The target was a YbjN domain-containing protein from the Terrabacteria group.

Target sequence: MCPISAPESKRLAIAEFITRANYGMMIGNFELDFSDGEIRYKTGIDVEGDKLTSALINHLVYANLTMMDEYLPGIRAVIENNVFPQDAIAQIEQ

Starting nanobody, numbered sequentially along the chain: QVQLQESGGGLVQAGGSLTLSCAVSGLTDSVQYVGWFRQAPGKEREFVAAIIWINGSTYYTDSVKGRFTISRDNAKNTVFLQMNSLKPEDTAVYYCAASRRPVKPHLITASRVDYWGQGTQVTVSS

Computed backbone of the complex, before any changes:
């Protein structure tokens, strides 16, 4: 769960930011709820009949935390500092 | 809290094969990928191959595609790099690497690696 939400005036900019961030991700993706500005990182796997172990759950939880920590500065830049989404992404992925 | 131990380096003739191993231990729950980088004399450390820890997907730099194969054993704590059709240009110190950082293909770079092994020398003679 992102510690900040997108105010209505920034939801389109955040939608662009997360669309750019999501492209090419190997595990999970960001989501934005346009109704309240909630931002989250969603992870999941297909276990294909295997058991969902605590080790798999831990990997998914940690992936969620690290992806949010990695991109949160860009989210803040778009929301709080009026940085264009493309520039915010370039700063994170540089 | 992740330890990486390489083995399997050595001297081999051009056209030959070599298998590198990387034993992975410690708090691996947070590891997103394990892979191999290499550094030739006078050059920067460059990406070779990576395997995504949770789902087993693999990625390779273009110069090794079709010749190198990265894999993970059934116990999932040892990563292998099978190197076939070796060329003198493959001569380098090979490093096992692990990262907890987000994975996109273009972001598998040395600056984003969290844990390094000690390195193992591979020398390919002509």
């Amino acid at each position: 769960m992102c510690p900040i939400s997108a105010p209505e005036s920034k939801r389109l900019a955040i939608a662009e930011f997360i669309t750019r961030a999501n492209y090419g991700m190997m595990i999970g993706n960001f989501e934005l709820d346009f109704s309240d500005g909630e931002i989250r990182y969603k992870t999941g796997i297909d276990v294909e009949g295997d058991k969902l172990t605590s080790a798999l759950i831990n990997h998914l939880v940690y992936a969620n935390l690290t992806m949010m920590d990695e991109y949160l500065p860009g989210i803040r830049a778009v929301i709080e500092n009026n940085v264009f989404p493309q520039d915010a992404i370039a700063q994170i992925e540089q | 809290q992740v330890q990486l131990q390489e083995s399997g380096g050595g001297l081999v003739q051009a056209g030959g094969s070599l298998t590198l191993s990387c034993a992975v231990s410690g708090l691996t729950d947070s590891v997103q990928y394990v892979g191999w980088f290499r550094q030739a004399p006078g050059k920067e450390r460059e990406f070779v191959a990576a395997i995504i820890w949770i789902n087993g997907s693999t990625y390779y730099t273009d110069s090794v595609k079709g010749r190198f194969t990265i894999s993970r054993d059934n116990a999932k704590n040892t990563v292998f790099l099978q190197m076939n059709s070796l060329k003198p240009e493959d001569t380098a110190v090979y490093y096992c690497a692990a990262s907890r950082r987000p994975v996109k293909p273009h972001l598998i770079t040395a600056s984003r690696v969290d844990y390094w092994g000690q390195g193992t020398q591979v020398t390919v003679s002509s």

All structures were computed, and every effect on binding is a prediction from the modelled interface, not a measurement.

The first candidate introduced p.Val31Tyr + p.Arg112Asn into the starting nanobody, the initial baseline. In CDR1, Val31 only grazed target His59. In CDR3, Arg112 formed a salt bridge with target Glu70 and hydrogen-bonded to the backbone of Ile92 and Gln94. The prediction was that the pair weakened binding, and the baseline stood. No reliable pose emerged. Short, neutral asparagine cannot form a salt bridge, a plausible cost, although the bulky tyrosine may also have contributed.

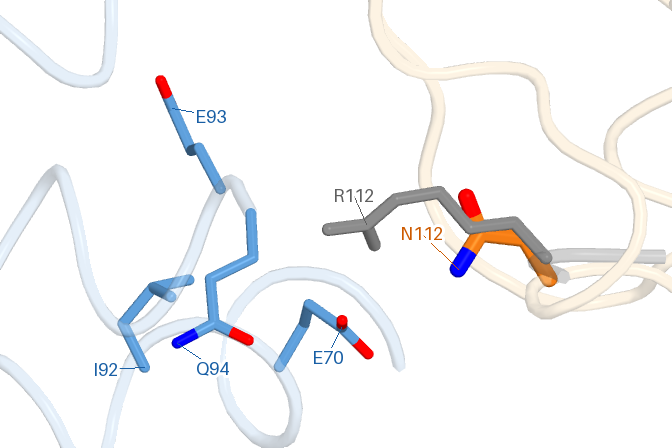
Position 112 (p.Arg112Asn) is shown with the old side chain in gray, the new one in orange, and target Glu70, Ile92, Glu93 and Gln94 in blue. In every panel, a dashed line is a polar contact in that particular model; some don't hold up in repeat predictions, and the text doesn't count them.

Next came p.Ile54Thr + p.Arg100Trp + p.Lys104Thr. Ile54, in CDR2, lay against target Ile27, Ile45, His59 and Leu60, while Arg100, in CDR3, made a backbone hydrogen bond to target Thr66. Lys104, also in CDR3, paired with target Glu93 and hydrogen-bonded to the backbone of Arg20, Ala21 and Tyr23. The predicted effect on binding was strongly negative. The complex could not be modelled with confidence. Threonine probably offered too little hydrophobic surface at 54 and neither the reach nor the charge needed at 104.

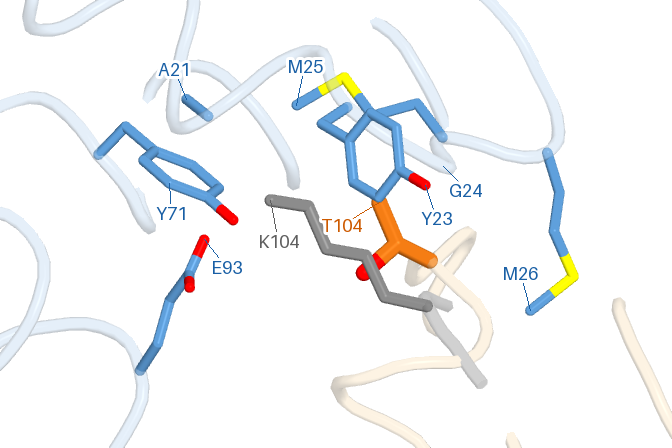
Substitution p.Lys104Thr is shown with target Ala21, Tyr23, Gly24, Met25 and Glu93.

In p.Ser30Tyr + p.Arg100Lys + p.Lys104Asn, the same two CDR3 positions changed along with CDR1 Ser30, which rested on target Tyr62. The candidate was flagged for a predicted affinity loss. Its placement was again uncertain. Asparagine can donate hydrogen bonds, but it presumably could not replace a charged amine held among backbone carbonyls and a carboxylate.

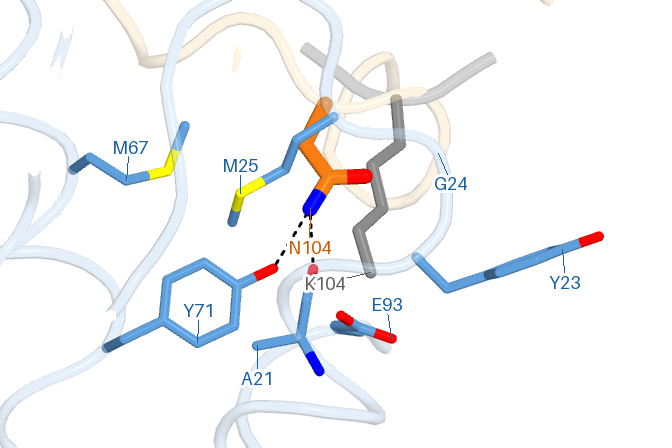
Substitution p.Lys104Asn is shown with target Ala21, Tyr23, Met25 and Glu93.

The pair p.Pro102Ala + p.Ile108Phe altered CDR3, where Pro102 contacted target Met67, Glu70 and Tyr71, and Ile108 contacted target Met26. With these substitutions, the modelled association seemed to improve, and the candidate became the baseline. Ala102 only brushed target Met67, while Phe108 stayed on Met26. An aromatic ring suits methionine's polarizable side chain, and removing proline may have let the loop settle, but the two effects were not separated.

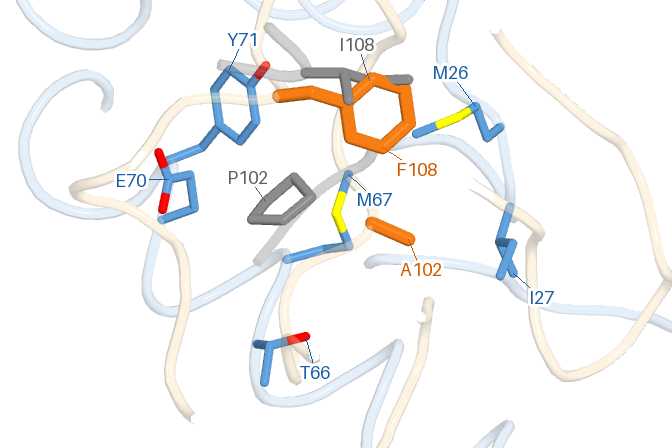
Substitutions p.Pro102Ala + p.Ile108Phe are shown with target Met26, Met67, Glu70 and Tyr71.

The following candidate carried p.Gln32Asp + p.Trp53Glu + p.Val103Leu. Gln32, in CDR1, lightly touched target Ile27, His59 and Ala63, and Trp53, in CDR2, lay on His59. Val103, in CDR3, shared a main-chain hydrogen bond with target Met26. The combination was predicted to weaken binding. Leu103 kept that bond and reached target Met67, Glu70 and Tyr71, but Asp32 and Glu53 made only glancing contacts. Losing the indole and placing two carboxylates near a largely nonpolar surface may have outweighed the added packing.

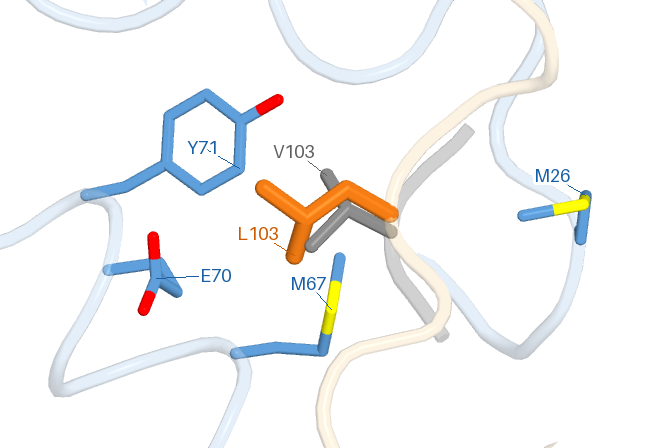
Substitution p.Val103Leu is shown with target Met26, Met67, Glu70 and Tyr71.

The set p.Arg100Leu + p.Val103Leu + p.Pro105Tyr was confined to CDR3. Arg100 by then only skimmed target Thr66, Val103 bonded to the Met26 backbone, and Pro105 rested on Gly24 and Met26. The computed effect on binding was markedly negative. Leu100 remained peripheral, Leu103 packed on target Met26 and Ile27, and Tyr105 gained a main-chain hydrogen bond to Gly24 but left Met26. Proline may have been important both for covering that methionine and for shaping the loop beside Lys104.

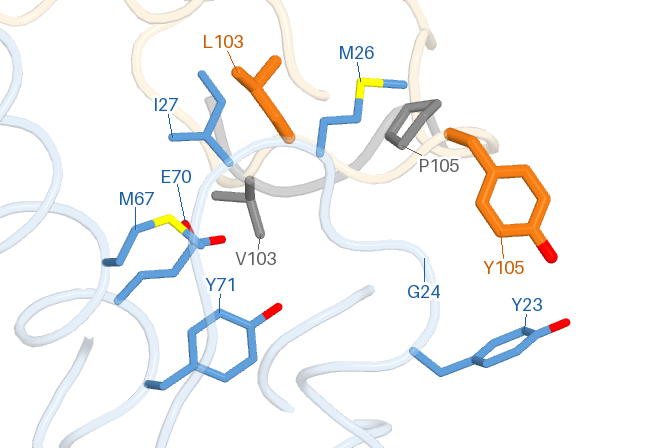
Substitutions p.Val103Leu + p.Pro105Tyr are shown with target Gly24, Met26, Ile27 and Met67.

Another candidate combined p.Ile54Leu + p.Arg100Asn + p.Arg101Leu. Ile54 sat among target Ile27, Ile45, Leu56, His59 and Leu60, whereas the two CDR3 arginines made scant contact with target Thr66 and Glu70, respectively. It was flagged for a predicted affinity gain and became the baseline. Leu54 retained target Ile27, Ile45 and Leu60, Asn100 made a backbone hydrogen bond to Thr66, and Leu101 packed against Thr66, Met67 and Glu70. Replacing a loosely engaged arginine with a leucine that fitted the helix face was a plausible source of the gain.

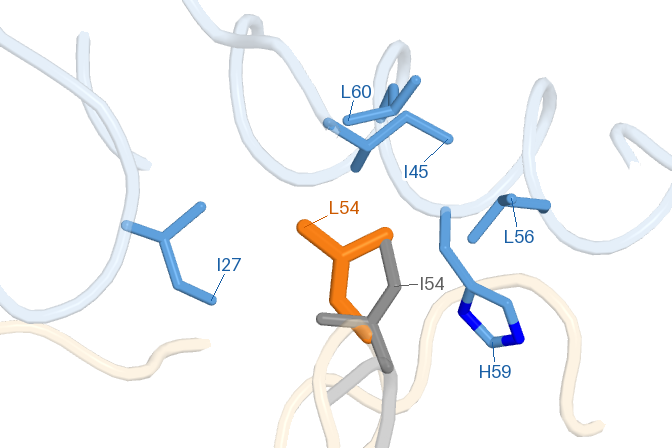
Substitution p.Ile54Leu is shown with target Ile27, Ile45, Leu56, His59 and Leu60.

The pair p.Tyr59Leu + p.Phe108Ser replaced two aromatic residues, in CDR2 and CDR3, that both lay against target Met26. With this change, the modelled association seemed to deteriorate. Neither new residue held a stable contact, and binder Gln32, Ile52 and Leu54 each lost some packing. New main-chain hydrogen bonds from Ala102 and Lys104 apparently did not compensate for uncovering the methionine.

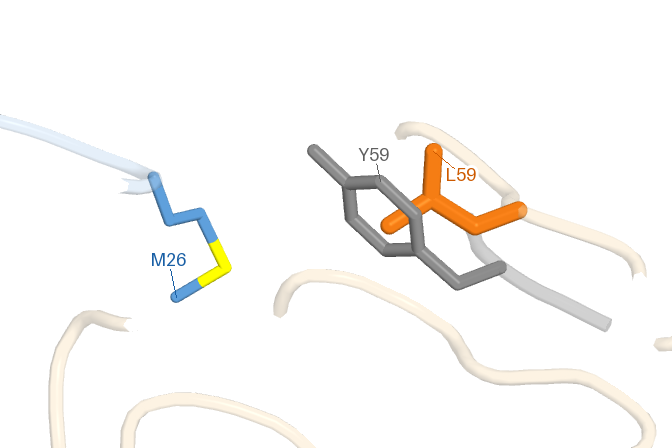
Substitution p.Tyr59Leu is shown with target Met26.

In p.Gln32His + p.Leu101Phe, the outgoing glutamine hydrogen-bonded to the backbone of target His59 and contacted Ala63, while the leucine spanned target Thr66, Met67 and Glu70. The substitutions were predicted to weaken binding greatly. His32 packed on target Ile27 instead, Phe101 kept only Glu70, and binder Val31 lost its backbone hydrogen bond to His59. The rigid rings probably fitted the helix less well than the side chains they replaced.

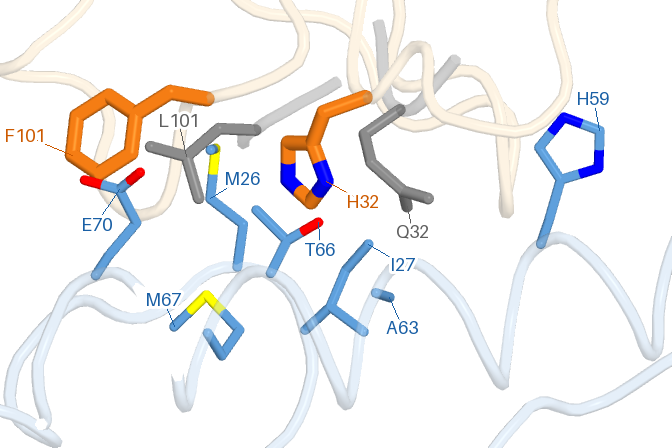
Substitutions p.Gln32His + p.Leu101Phe are shown with target Ile27, His59, Ala63, Thr66, Met67 and Glu70.

The set p.Asn100Thr + p.Val103Glu + p.Lys104His followed. Asn100 bonded to target Thr66, Val103 bonded to Met26 and packed on Met67 and Tyr71, and Lys104 retained its salt bridge and backbone partners. The predicted effect on binding was severely negative, and no dependable pose was obtained. Glutamate would bring charge to a hydrophobic site near target Glu70, while histidine is shorter than lysine and mostly neutral. Either could have disrupted the loop's fit.

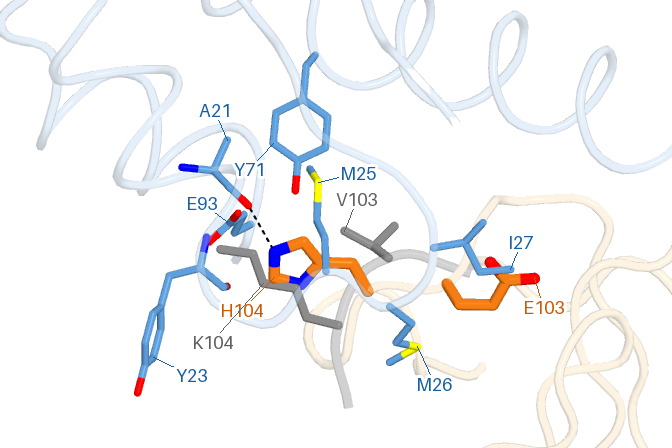
Substitutions p.Val103Glu + p.Lys104His are shown with target Ala21, Tyr23, Met26, Tyr71 and Glu93.

The pair p.Ser30Tyr + p.Lys104Ile revisited the serine on target Tyr62 and the lysine paired with target Glu93. It was flagged for a large predicted affinity loss. The binder could not be placed reliably. Isoleucine offers neither charge nor side-chain hydrogen bonds, and the result matched the other Lys104 replacements, although Tyr30 could have shared the responsibility.

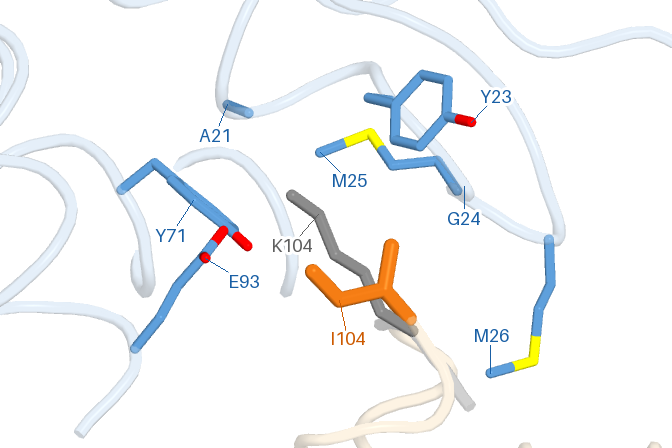
Substitution p.Lys104Ile is shown with target Ala21, Tyr23, Gly24, Met25 and Glu93.

In p.Val31Ile + p.Leu54Ile, the original valine made a backbone hydrogen bond to target His59, and the leucine contacted target Ile27, Ile45 and Leu60. With these substitutions, the modelled association seemed to hold, and the baseline was retained. Ile31 preserved the bond, while Ile54 exchanged target Leu60 for Leu56 and His59. The pocket appeared to accept either isomer, suggesting that the earlier gain with Leu54 owed more to the accompanying CDR3 changes.

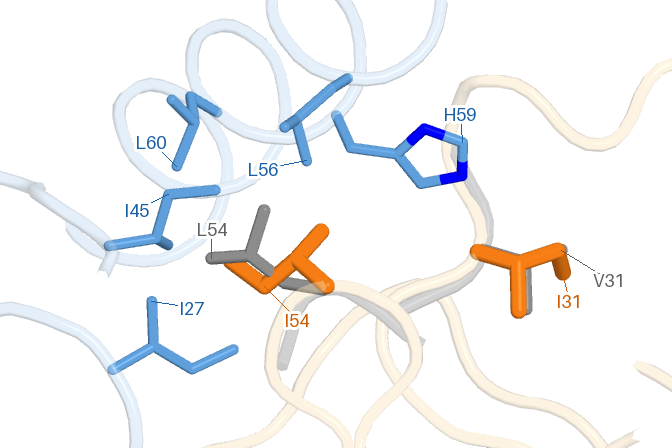
Substitutions p.Val31Ile + p.Leu54Ile are shown with target Ile27, Ile45, Leu56, His59 and Leu60.

The next candidate bore p.Thr28Asn + p.Leu54Met + p.His106Thr. Thr28, in CDR1, and His106, in CDR3, lay at the margins of target His59 and Glu93, respectively, and Leu54 occupied its hydrophobic pocket. Binding was predicted to be much weaker. Asn28 stayed marginal, Met54 added target His59, and Thr106 packed on Glu93. However, binder Trp53, Val103 and Lys104 lost packing on target His59, Tyr71 and Gly24, respectively. A shifted pose was possible, but the contacts did not readily explain so large a decline.

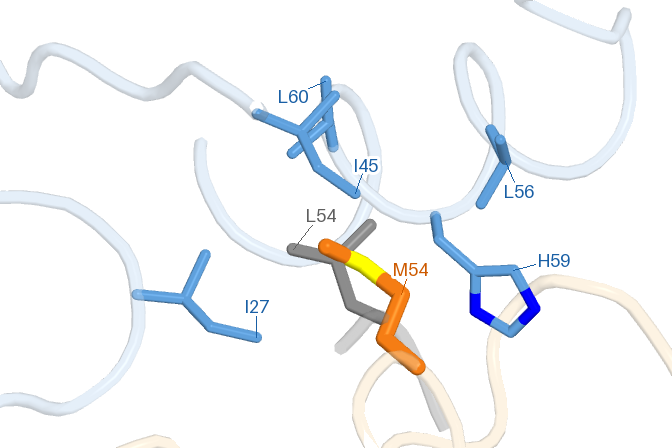
Substitution p.Leu54Met is shown with target Ile27, Ile45, Leu56, His59 and Leu60.

In p.Gln32Leu + p.Val34Thr + p.Ser57Asn, only the glutamine had steady contacts, with target His59 and Ala63; Val34 belonged to CDR1 and Ser57 to CDR2. The computed effect on binding was positive, and this candidate became the baseline. Leu32 gave up the hydrogen bond and packed on target Tyr62 and Ala63, while Thr34 and Asn57 stayed off the interface. Binder Thr28 and Asp29 gained contacts with target His59, as did Trp53 with Ala55. Leucine may have seated CDR1 better on the helix, though indirect effects of the other two substitutions could not be excluded.

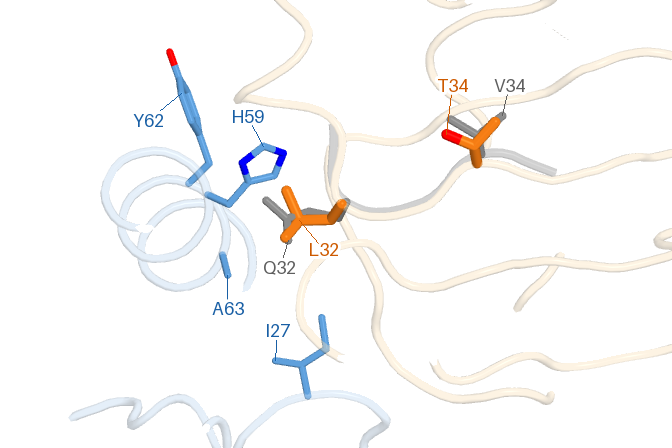
Substitutions p.Gln32Leu + p.Val34Thr are shown with target Ile27, His59, Tyr62 and Ala63.

The set p.Leu32His + p.Val103Leu + p.Leu107Arg changed the leucine on target Tyr62 and Ala63, the valine engaging target Met26, Met67 and Tyr71, and a CDR3 leucine lying on target Glu93. It was flagged for a substantial predicted affinity loss. Arg107 formed a salt bridge with target Glu93, but His32 and Leu103 made only faint contacts, and the main-chain bond to Met26 disappeared. The new ion pair probably could not offset this loosening, which extended to binder Thr28, Ile52 and Leu54.

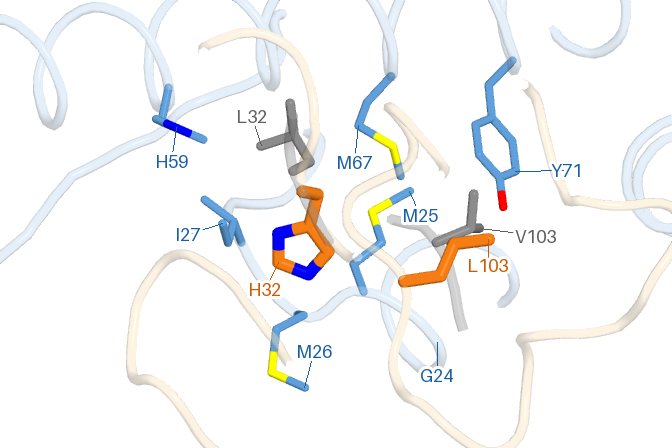
Substitutions p.Leu32His + p.Val103Leu are shown with target Met26, Ile27, His59, Met67 and Tyr71.

In p.Tyr59Phe + p.Leu101Tyr + p.Pro105Leu, the outgoing Tyr59 and Pro105 both contacted target Met26, and Leu101 lay along target Thr66, Met67 and Glu70. With these substitutions, the modelled association seemed to deteriorate sharply. No trustworthy pose was available for inspection. The result echoed earlier candidates that put a ring at 101 or removed Pro105, making those changes likelier causes than the conservative Phe59.

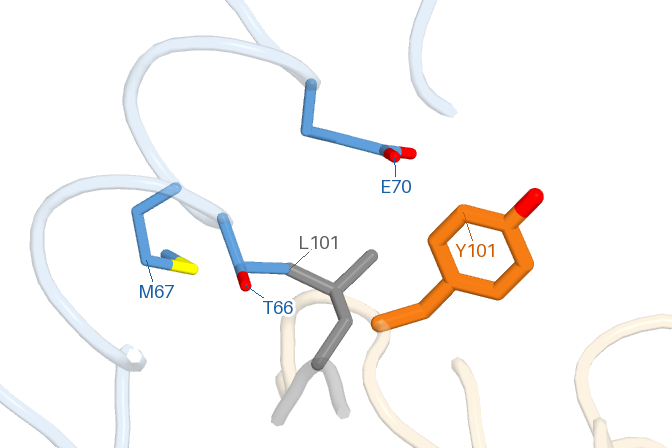
Substitution p.Leu101Tyr is shown with target Thr66, Met67 and Glu70.

The best design overall was the baseline established by p.Gln32Leu + p.Val34Thr + p.Ser57Asn, which also inherited p.Pro102Ala + p.Ile108Phe and p.Ile54Leu + p.Arg100Asn + p.Arg101Leu. Its interface was modelled confidently, and it was predicted to bind far better than the starting nanobody.

Final sequence: QVQLQESGGGLVQAGGSLTLSCAVSGLTDSVLYTGWFRQAPGKEREFVAAIIWLNGNTYYTDSVKGRFTISRDNAKNTVFLQMNSLKPEDTAVYYCAASNLAVKPHLFTASRVDYWGQGTQVTVSS

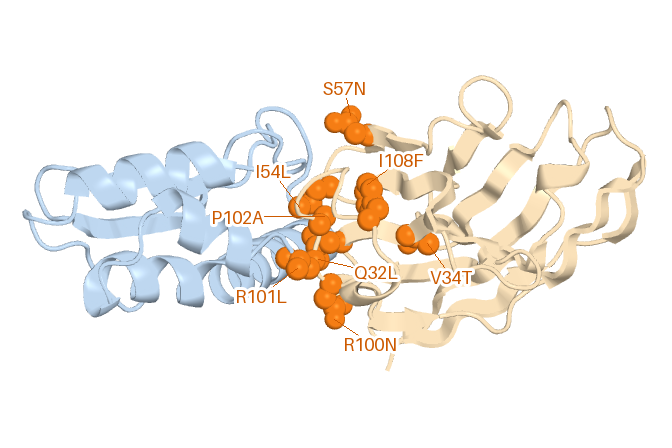
The final complex is shown with the target in pale blue, the binder in pale orange, and side chains that differ from the start as orange spheres.

Overall, the predictions favored hydrophobic packing around a few polar anchors, although substitutions were always tested in groups. Binder Lys104 was the best-supported anchor, joining target Glu93 to the backbone of Arg20, Ala21 and Tyr23; no candidate lacking it had a reliable pose. Arg112, opposite target Glu70, appeared worth keeping on thinner evidence. Target Met26 was best served by aromatic residues at binder positions 59 and 108, Pro105, and the main-chain hydrogen bond from Val103. The target's helical surface favored leucine at binder positions 32 and 101, with asparagine at 100 and alanine at 102 alongside. Leucine or isoleucine suited position 54, and Trp53 covered target His59.

The predictions disfavored candidates with rings at binder positions 30 or 101, histidine at 32, acidic residues at 32, 53 or 103, leucine at 103, or replacements for Pro105. A new salt bridge or hydrogen bond did not rescue predicted binding when existing packing was lost.